Swapping residues in a minibinder against a Roadblock/LAMTOR2 domain protein

The target is a Roadblock/LAMTOR2 domain-containing protein from Gemmatimonadota.

Target sequence: MTPPVSESARTLFATAIGEAEQTALLLDSSGAPLAGSYIDHRGRDISDEIGAALSGVSTEVSRSMRLLSIGRWTAVVVETDAATIALAPAAEDAVVLLASSSTVPLGLVRRVLTRSVALAINWMRGRV

Starting binder sequence: YRPGEKLIVNVKVTVYRRDPDTGELIPIIRFYLEAPIYDVNKADGVAEAFRNIVADFLAEQGIEDVELELEAIATDKRGEVVWRKVKRN

All structures here are predicted, and every effect on binding is computed from those models rather than measured.

1. The round pairs Lys42Val with Phe50Tyr, both in the binder's first helix, and predicted affinity is far lower. Lys42 hydrogen-bonds to the backbone of target Leu68 and rests against target Ile70, whereas valine keeps only the Ile70 contact. Phe50 lies on target Val61 and Val76, and tyrosine loses Val61. A missing hydrogen bond or a hydroxyl pushed into a nonpolar patch could each be costly, and the pairing cannot separate them. The starting design remains the baseline.

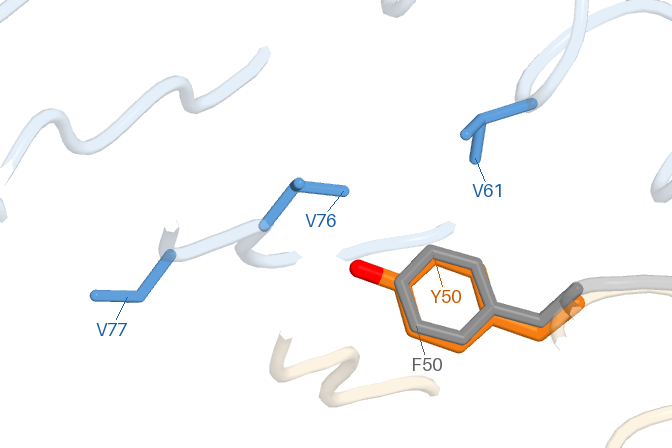
Phe50Tyr is shown with target Val61, Val76 and Val77, with the old side chain in gray, the new one in orange and target residues in blue. Throughout, dashed lines are the polar contacts of just the one model drawn; the text goes by what most predictions agree on, which may be fewer bonds.

2. Tyr32Arg, in the binder's second strand, is predicted to be advantageous. The tyrosine packs against target Val77 and Leu106 and hydrogen-bonds to target Glu79. Arginine gives up that packing and forms a salt bridge with Glu79, while the backbone pairing with Val77 holds. In the binder's helix, Ile53 also gains contact with target Val57, and Phe57 with target Leu54. The charge pair plausibly helps, though a better-seated helix may contribute too. Arg32 enters the baseline.

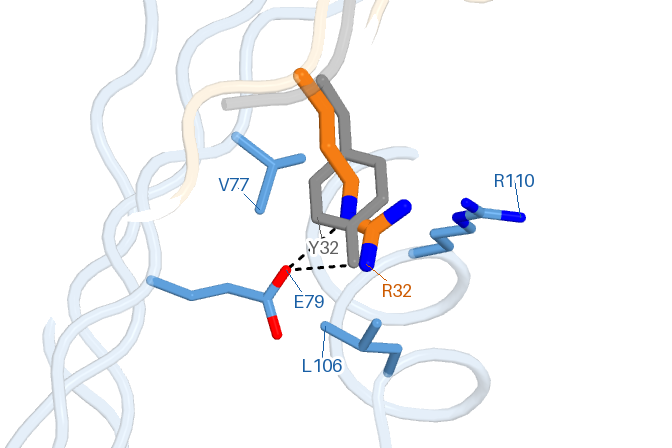
Tyr32Arg is shown with target Val77, Glu79, Leu106 and Arg110.

3. Arg32Ile together with Phe57Met is predicted to be damaging. Isoleucine leans on target Glu79 but cannot pair with its charge, and binder Arg30 takes over the salt bridge. In the helix, methionine only grazes target Val57, where phenylalanine covers both Leu54 and Val57, and binder Ile53 loses its own contact with that valine. With both strand and helix disturbed, neither swap can take the blame alone, and neither is kept.

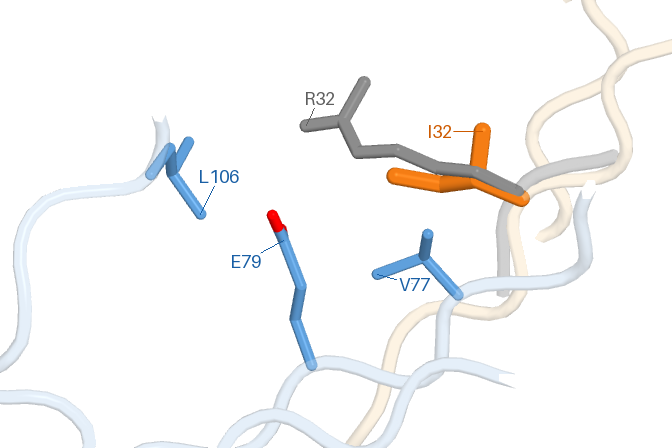
Arg32Ile is shown with target Val77, Glu79 and Leu106.

4. With Ile28Ala and Leu33Trp, both in the second strand, predicted affinity is much lower. Binder position 28 hardly reaches the target with either side chain. Leu33 sits lightly over a hydrophobic patch, and tryptophan presses into it, meeting target Val61, Met65, Trp73 and Val76. Meanwhile, binder Ala35 loses target Trp73 and binder Val46 loses target Met65. The large ring may be displacing its neighbours, although a cost from Ile28Ala cannot be excluded. The baseline stands.

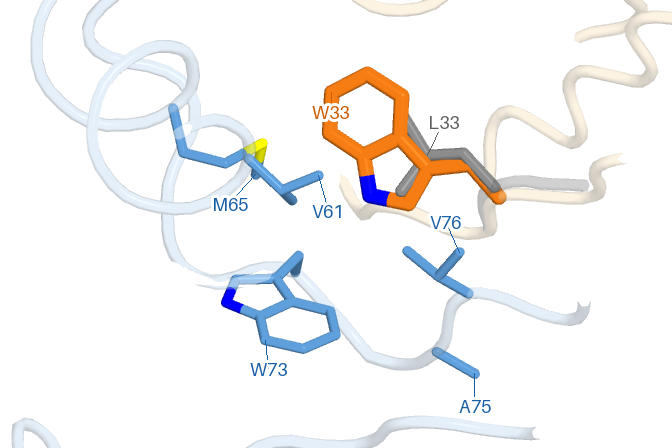
Leu33Trp is shown with target Val61, Met65, Trp73, Ala75 and Val76.

5. Leu33Tyr on its own is predicted to be severely damaging. The ring packs against target Met65, Trp73 and Val76, but binder Ala35 again loses Trp73. Binder Ile37 also comes off target Ile70, and binder Lys42 loses its hydrogen bond to the target's Leu68 backbone. Taken with the previous round, this suggests that an aromatic side chain at 33 is too bulky for the surrounding contacts to survive. Leucine stays.

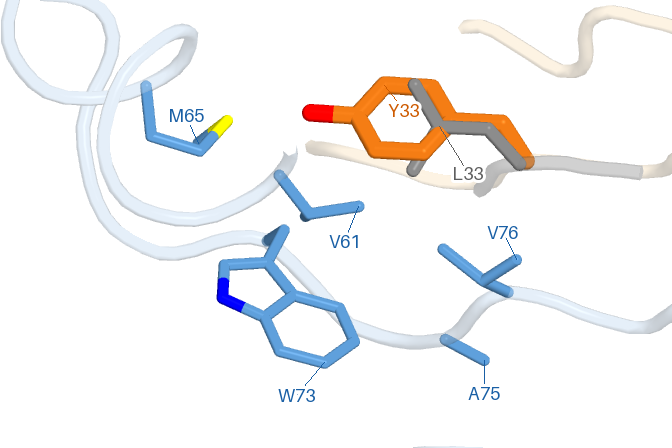
Leu33Tyr is shown with target Val61, Met65, Trp73, Ala75 and Val76.

6. Tyr1Pro, at the binder's N-terminus, comes with Val40Ile in its first helix, and predicted affinity is higher. Neither position makes a lasting contact with the target before or after, so the contacts do not explain the gain. An effect on the binder's own fold is conceivable, but neither swap can be singled out. Both join the baseline.

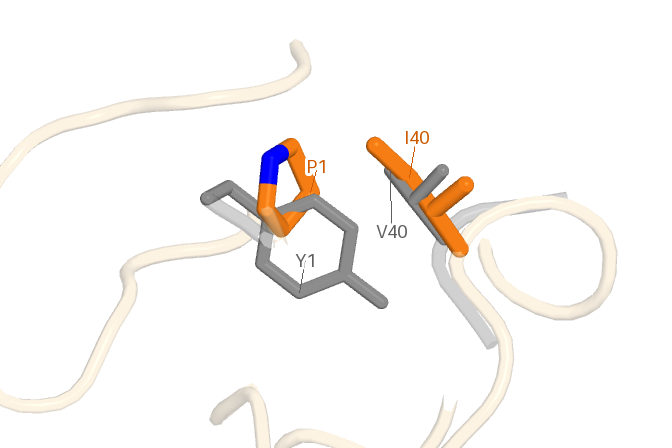
Tyr1Pro and Val40Ile are shown, with no target residue near enough to be drawn.

7. Glu34Tyr, in the second strand, is predicted to be tolerated, with no clear change in affinity. Both residues make backbone hydrogen bonds with target Thr74 and Ala75. The side-chain packing simply moves from Thr74 to target Ala75 and Arg110. The main chain probably does the important work here, since it can pair with the target's strand under either side chain. The baseline keeps Glu34.

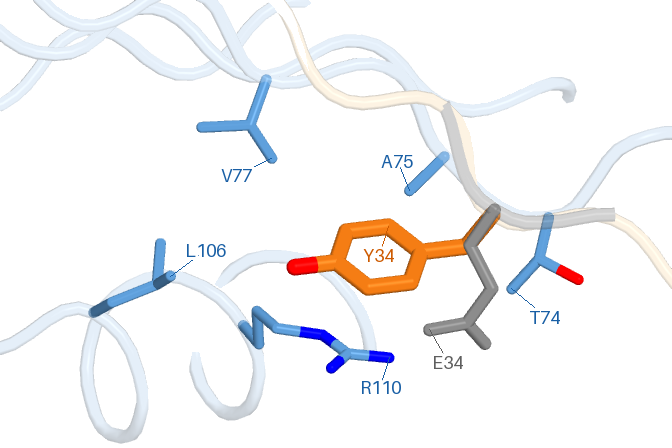
Glu34Tyr is shown with target Thr74, Ala75, Val77, Leu106 and Arg110.

8. Predicted affinity is higher with Ala35Val, one step further along the strand. Alanine packs only against target Trp73, while valine holds that contact and reaches target Met65 as well. Its extra methyl groups seem to fill a small hydrophobic space without displacing anything, and its branched shape is well suited to a strand. Val35 is carried into the baseline.

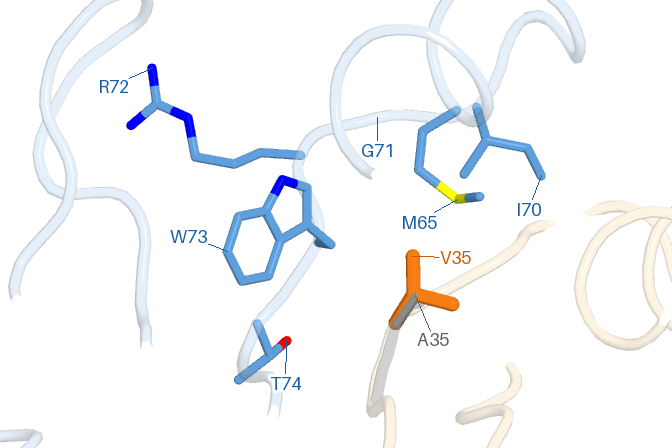
Ala35Val is shown with target Met65, Ile70, Gly71, Arg72, Trp73 and Thr74.

9. Arg30Phe leaves predicted affinity about the same. This binder strand residue is hydrogen-bonded backbone to backbone with target Glu79. Phenylalanine preserves that pairing and lays its ring against the glutamate, to no evident benefit. Losing the positive charge appears to cost little, perhaps because binder Arg32 already partners Glu79. Arg30 is retained.

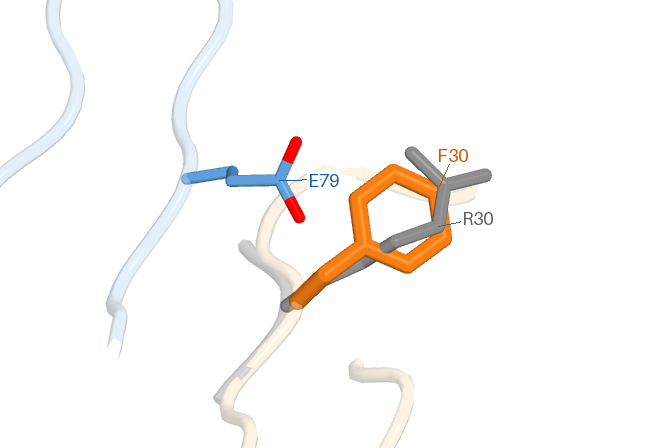
Arg30Phe is shown with target Glu79.

10. Val35Leu is predicted to be damaging. The longer side chain still meets target Met65 and Trp73 and now extends to target Ile70, but binder Leu33 loses its packing on Trp73. The likely reading is that the site is already full with valine, so added reach comes at a neighbour's expense. Valine remains in the baseline.

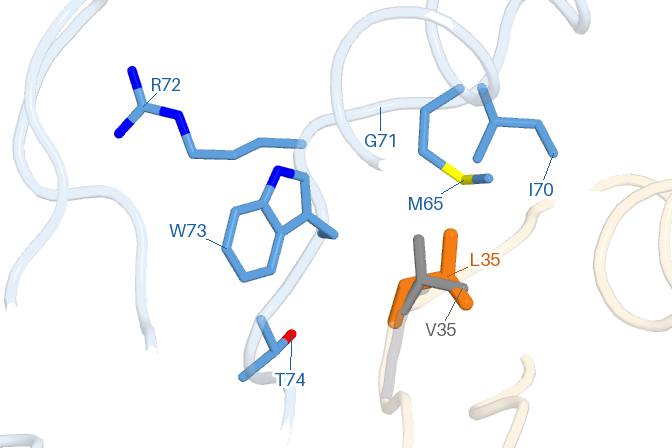
Val35Leu is shown with target Met65, Ile70, Gly71, Arg72, Trp73 and Thr74.

11. The swap Ile29His, in the second strand, is predicted to be neutral. Histidine rests on target Thr80 just as isoleucine does, while binder Arg30 and Arg32 pick up packing against target Glu79 and Val77, respectively. A polar ring serves about as well as an aliphatic chain, which suggests that this edge of the interface does not need a strictly hydrophobic residue. The baseline is unchanged.

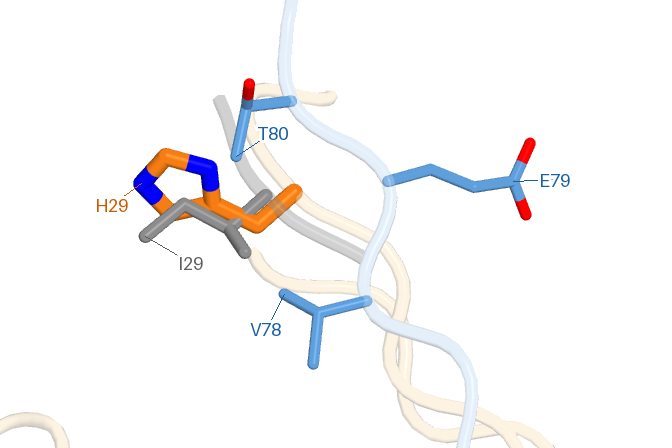
Ile29His is shown with target Val78, Glu79 and Thr80.

12. Arg30Asp reverses a charge and is predicted to be tolerated. The aspartate sits close to the like charge of target Glu79, which would ordinarily be unfavorable, yet the backbone pairing persists. Arginine, phenylalanine and aspartate all fare alike, so binder position 30 seems to contribute mainly through its main chain. With nothing gained, Arg30 stays.

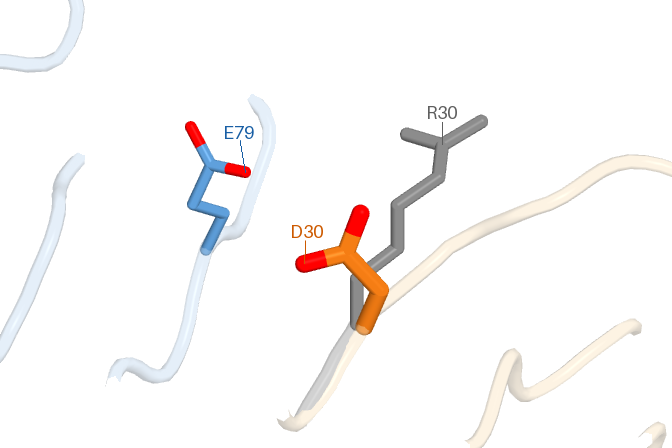
Arg30Asp is shown with target Glu79.

13. For Val35Ile, predicted affinity is far lower. Isoleucine adds target Ile70 and Arg72 to the Met65 and Trp73 contacts, and binder Val46 also reaches Ile70. However, binder Leu33 loses target Trp73, as it does with leucine at 35, and binder Phe57 lifts off target Leu54. One extra carbon apparently overfills the site, and the stiffer branched chain may pass the strain on to the helix. The swap is dropped.

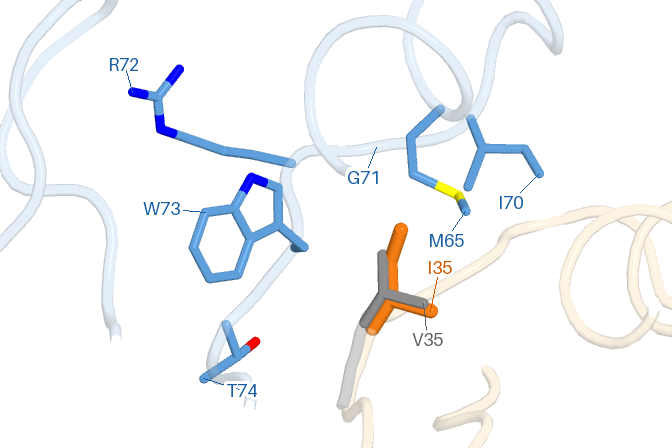
Val35Ile is shown with target Met65, Ile70, Gly71, Arg72, Trp73 and Thr74.

14. Combining Ile28His with Arg32Glu makes little difference to predicted affinity. Binder position 28 stays on the fringe of the interface. Glu32 keeps the backbone pairing with target Val77 and, although it lies near the like charge of target Glu79, forms a salt bridge with target Arg110. Position 32 thus has a partner of either sign within reach, and one bridge may substitute for the other, though the accompanying swap leaves this uncertain. Neither swap is adopted.

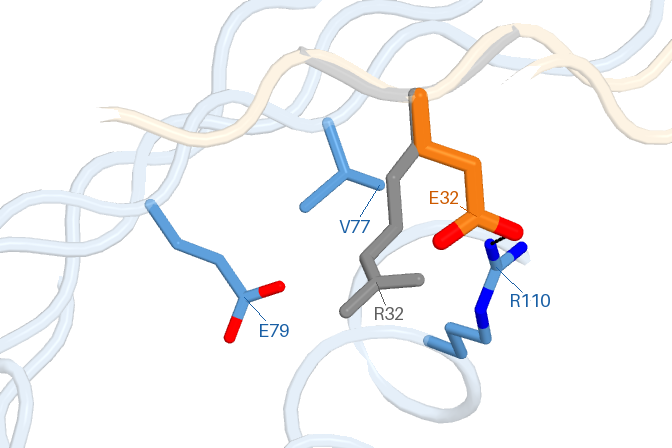
Arg32Glu is shown with target Val77, Glu79 and Arg110.

15. Gln61Asn, in the binder's first helix, is predicted to be tolerated. Glutamine merely brushes target Ala53, and the shorter asparagine makes no consistent contact at all. So marginal a contact probably has little to lose. The baseline keeps Gln61.

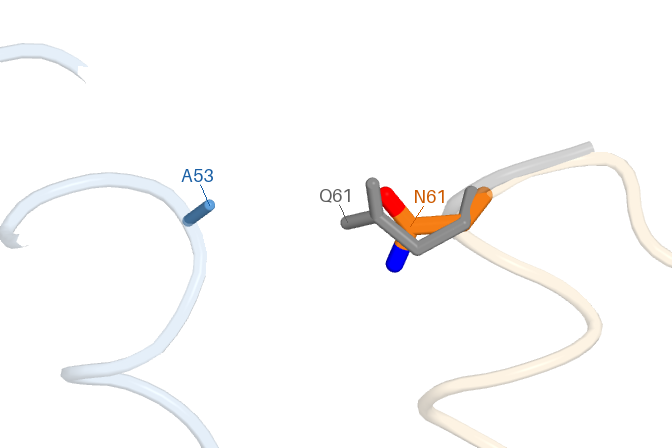
Gln61Asn is shown with target Ala53.

16. With Phe57Tyr in the same helix, predicted affinity is essentially unchanged. Phenylalanine packs against target Leu54 and Val57, and tyrosine holds only Val57. An aromatic ring on that valine may be sufficient, given that the methionine of round 3 scarcely reaches it, though that swap is not tested alone. Phe57 is kept.

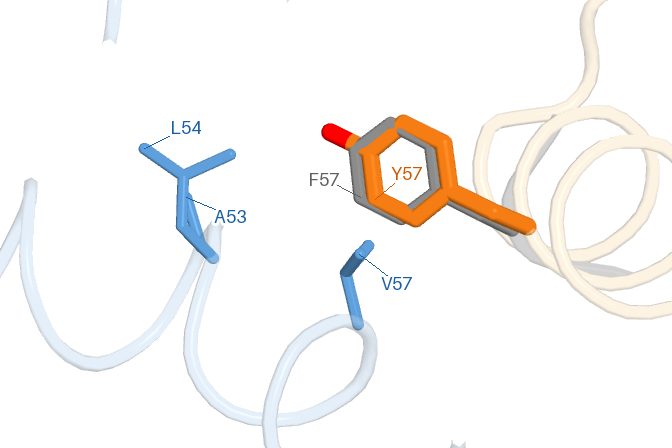
Phe57Tyr is shown with target Ala53, Leu54 and Val57.

The best design overall is the baseline set in round 8, carrying Tyr1Pro, Tyr32Arg, Ala35Val and Val40Ile. Its predicted affinity is far higher than that of the starting design, and its interface is modelled with confidence.

Final binder sequence: PRPGEKLIVNVKVTVYRRDPDTGELIPIIRFRLEVPIYDINKADGVAEAFRNIVADFLAEQGIEDVELELEAIATDKRGEVVWRKVKRN

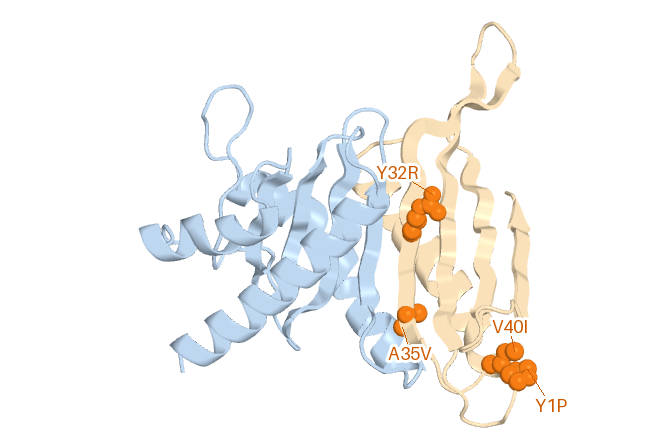
The whole final complex is shown with the target in pale blue, the binder in pale orange and the side chains that differ from the start as orange spheres.

Against this target, the predictions favor a binder strand whose backbone at positions 30, 32 and 34 pairs with target Glu79, Val77, Ala75 and Thr74. The side chains at 29, 30 and 34 accept quite different chemistry. At 32, arginine bridging to target Glu79 is favored, and glutamate bridging to target Arg110 may serve as well. The strand's hydrophobic face appears more exacting, with leucine preferred at 33 and valine at 35, against target Trp73 and Met65. Binder Phe31 on target Val78 and binder Ile37 on target Ile70 complete that face, though neither is varied here.

Along the binder's helix, the favored design lays nonpolar side chains across the target's helix and strand: Val46 on Met65, Phe50 on Val61 and Val76, Ile53 on Val57, Glu60 and Val61, and an aromatic at 57 on Val57. Binder Lys42 hydrogen-bonds to the backbone of target Leu68 and Ser69, and is best kept along with Phe50, since changing the two together is predicted to be very costly. Above all, the predictions argue against aromatic rings at 33 and side chains larger than valine at 35, which gain contacts of their own while other binder residues lose theirs.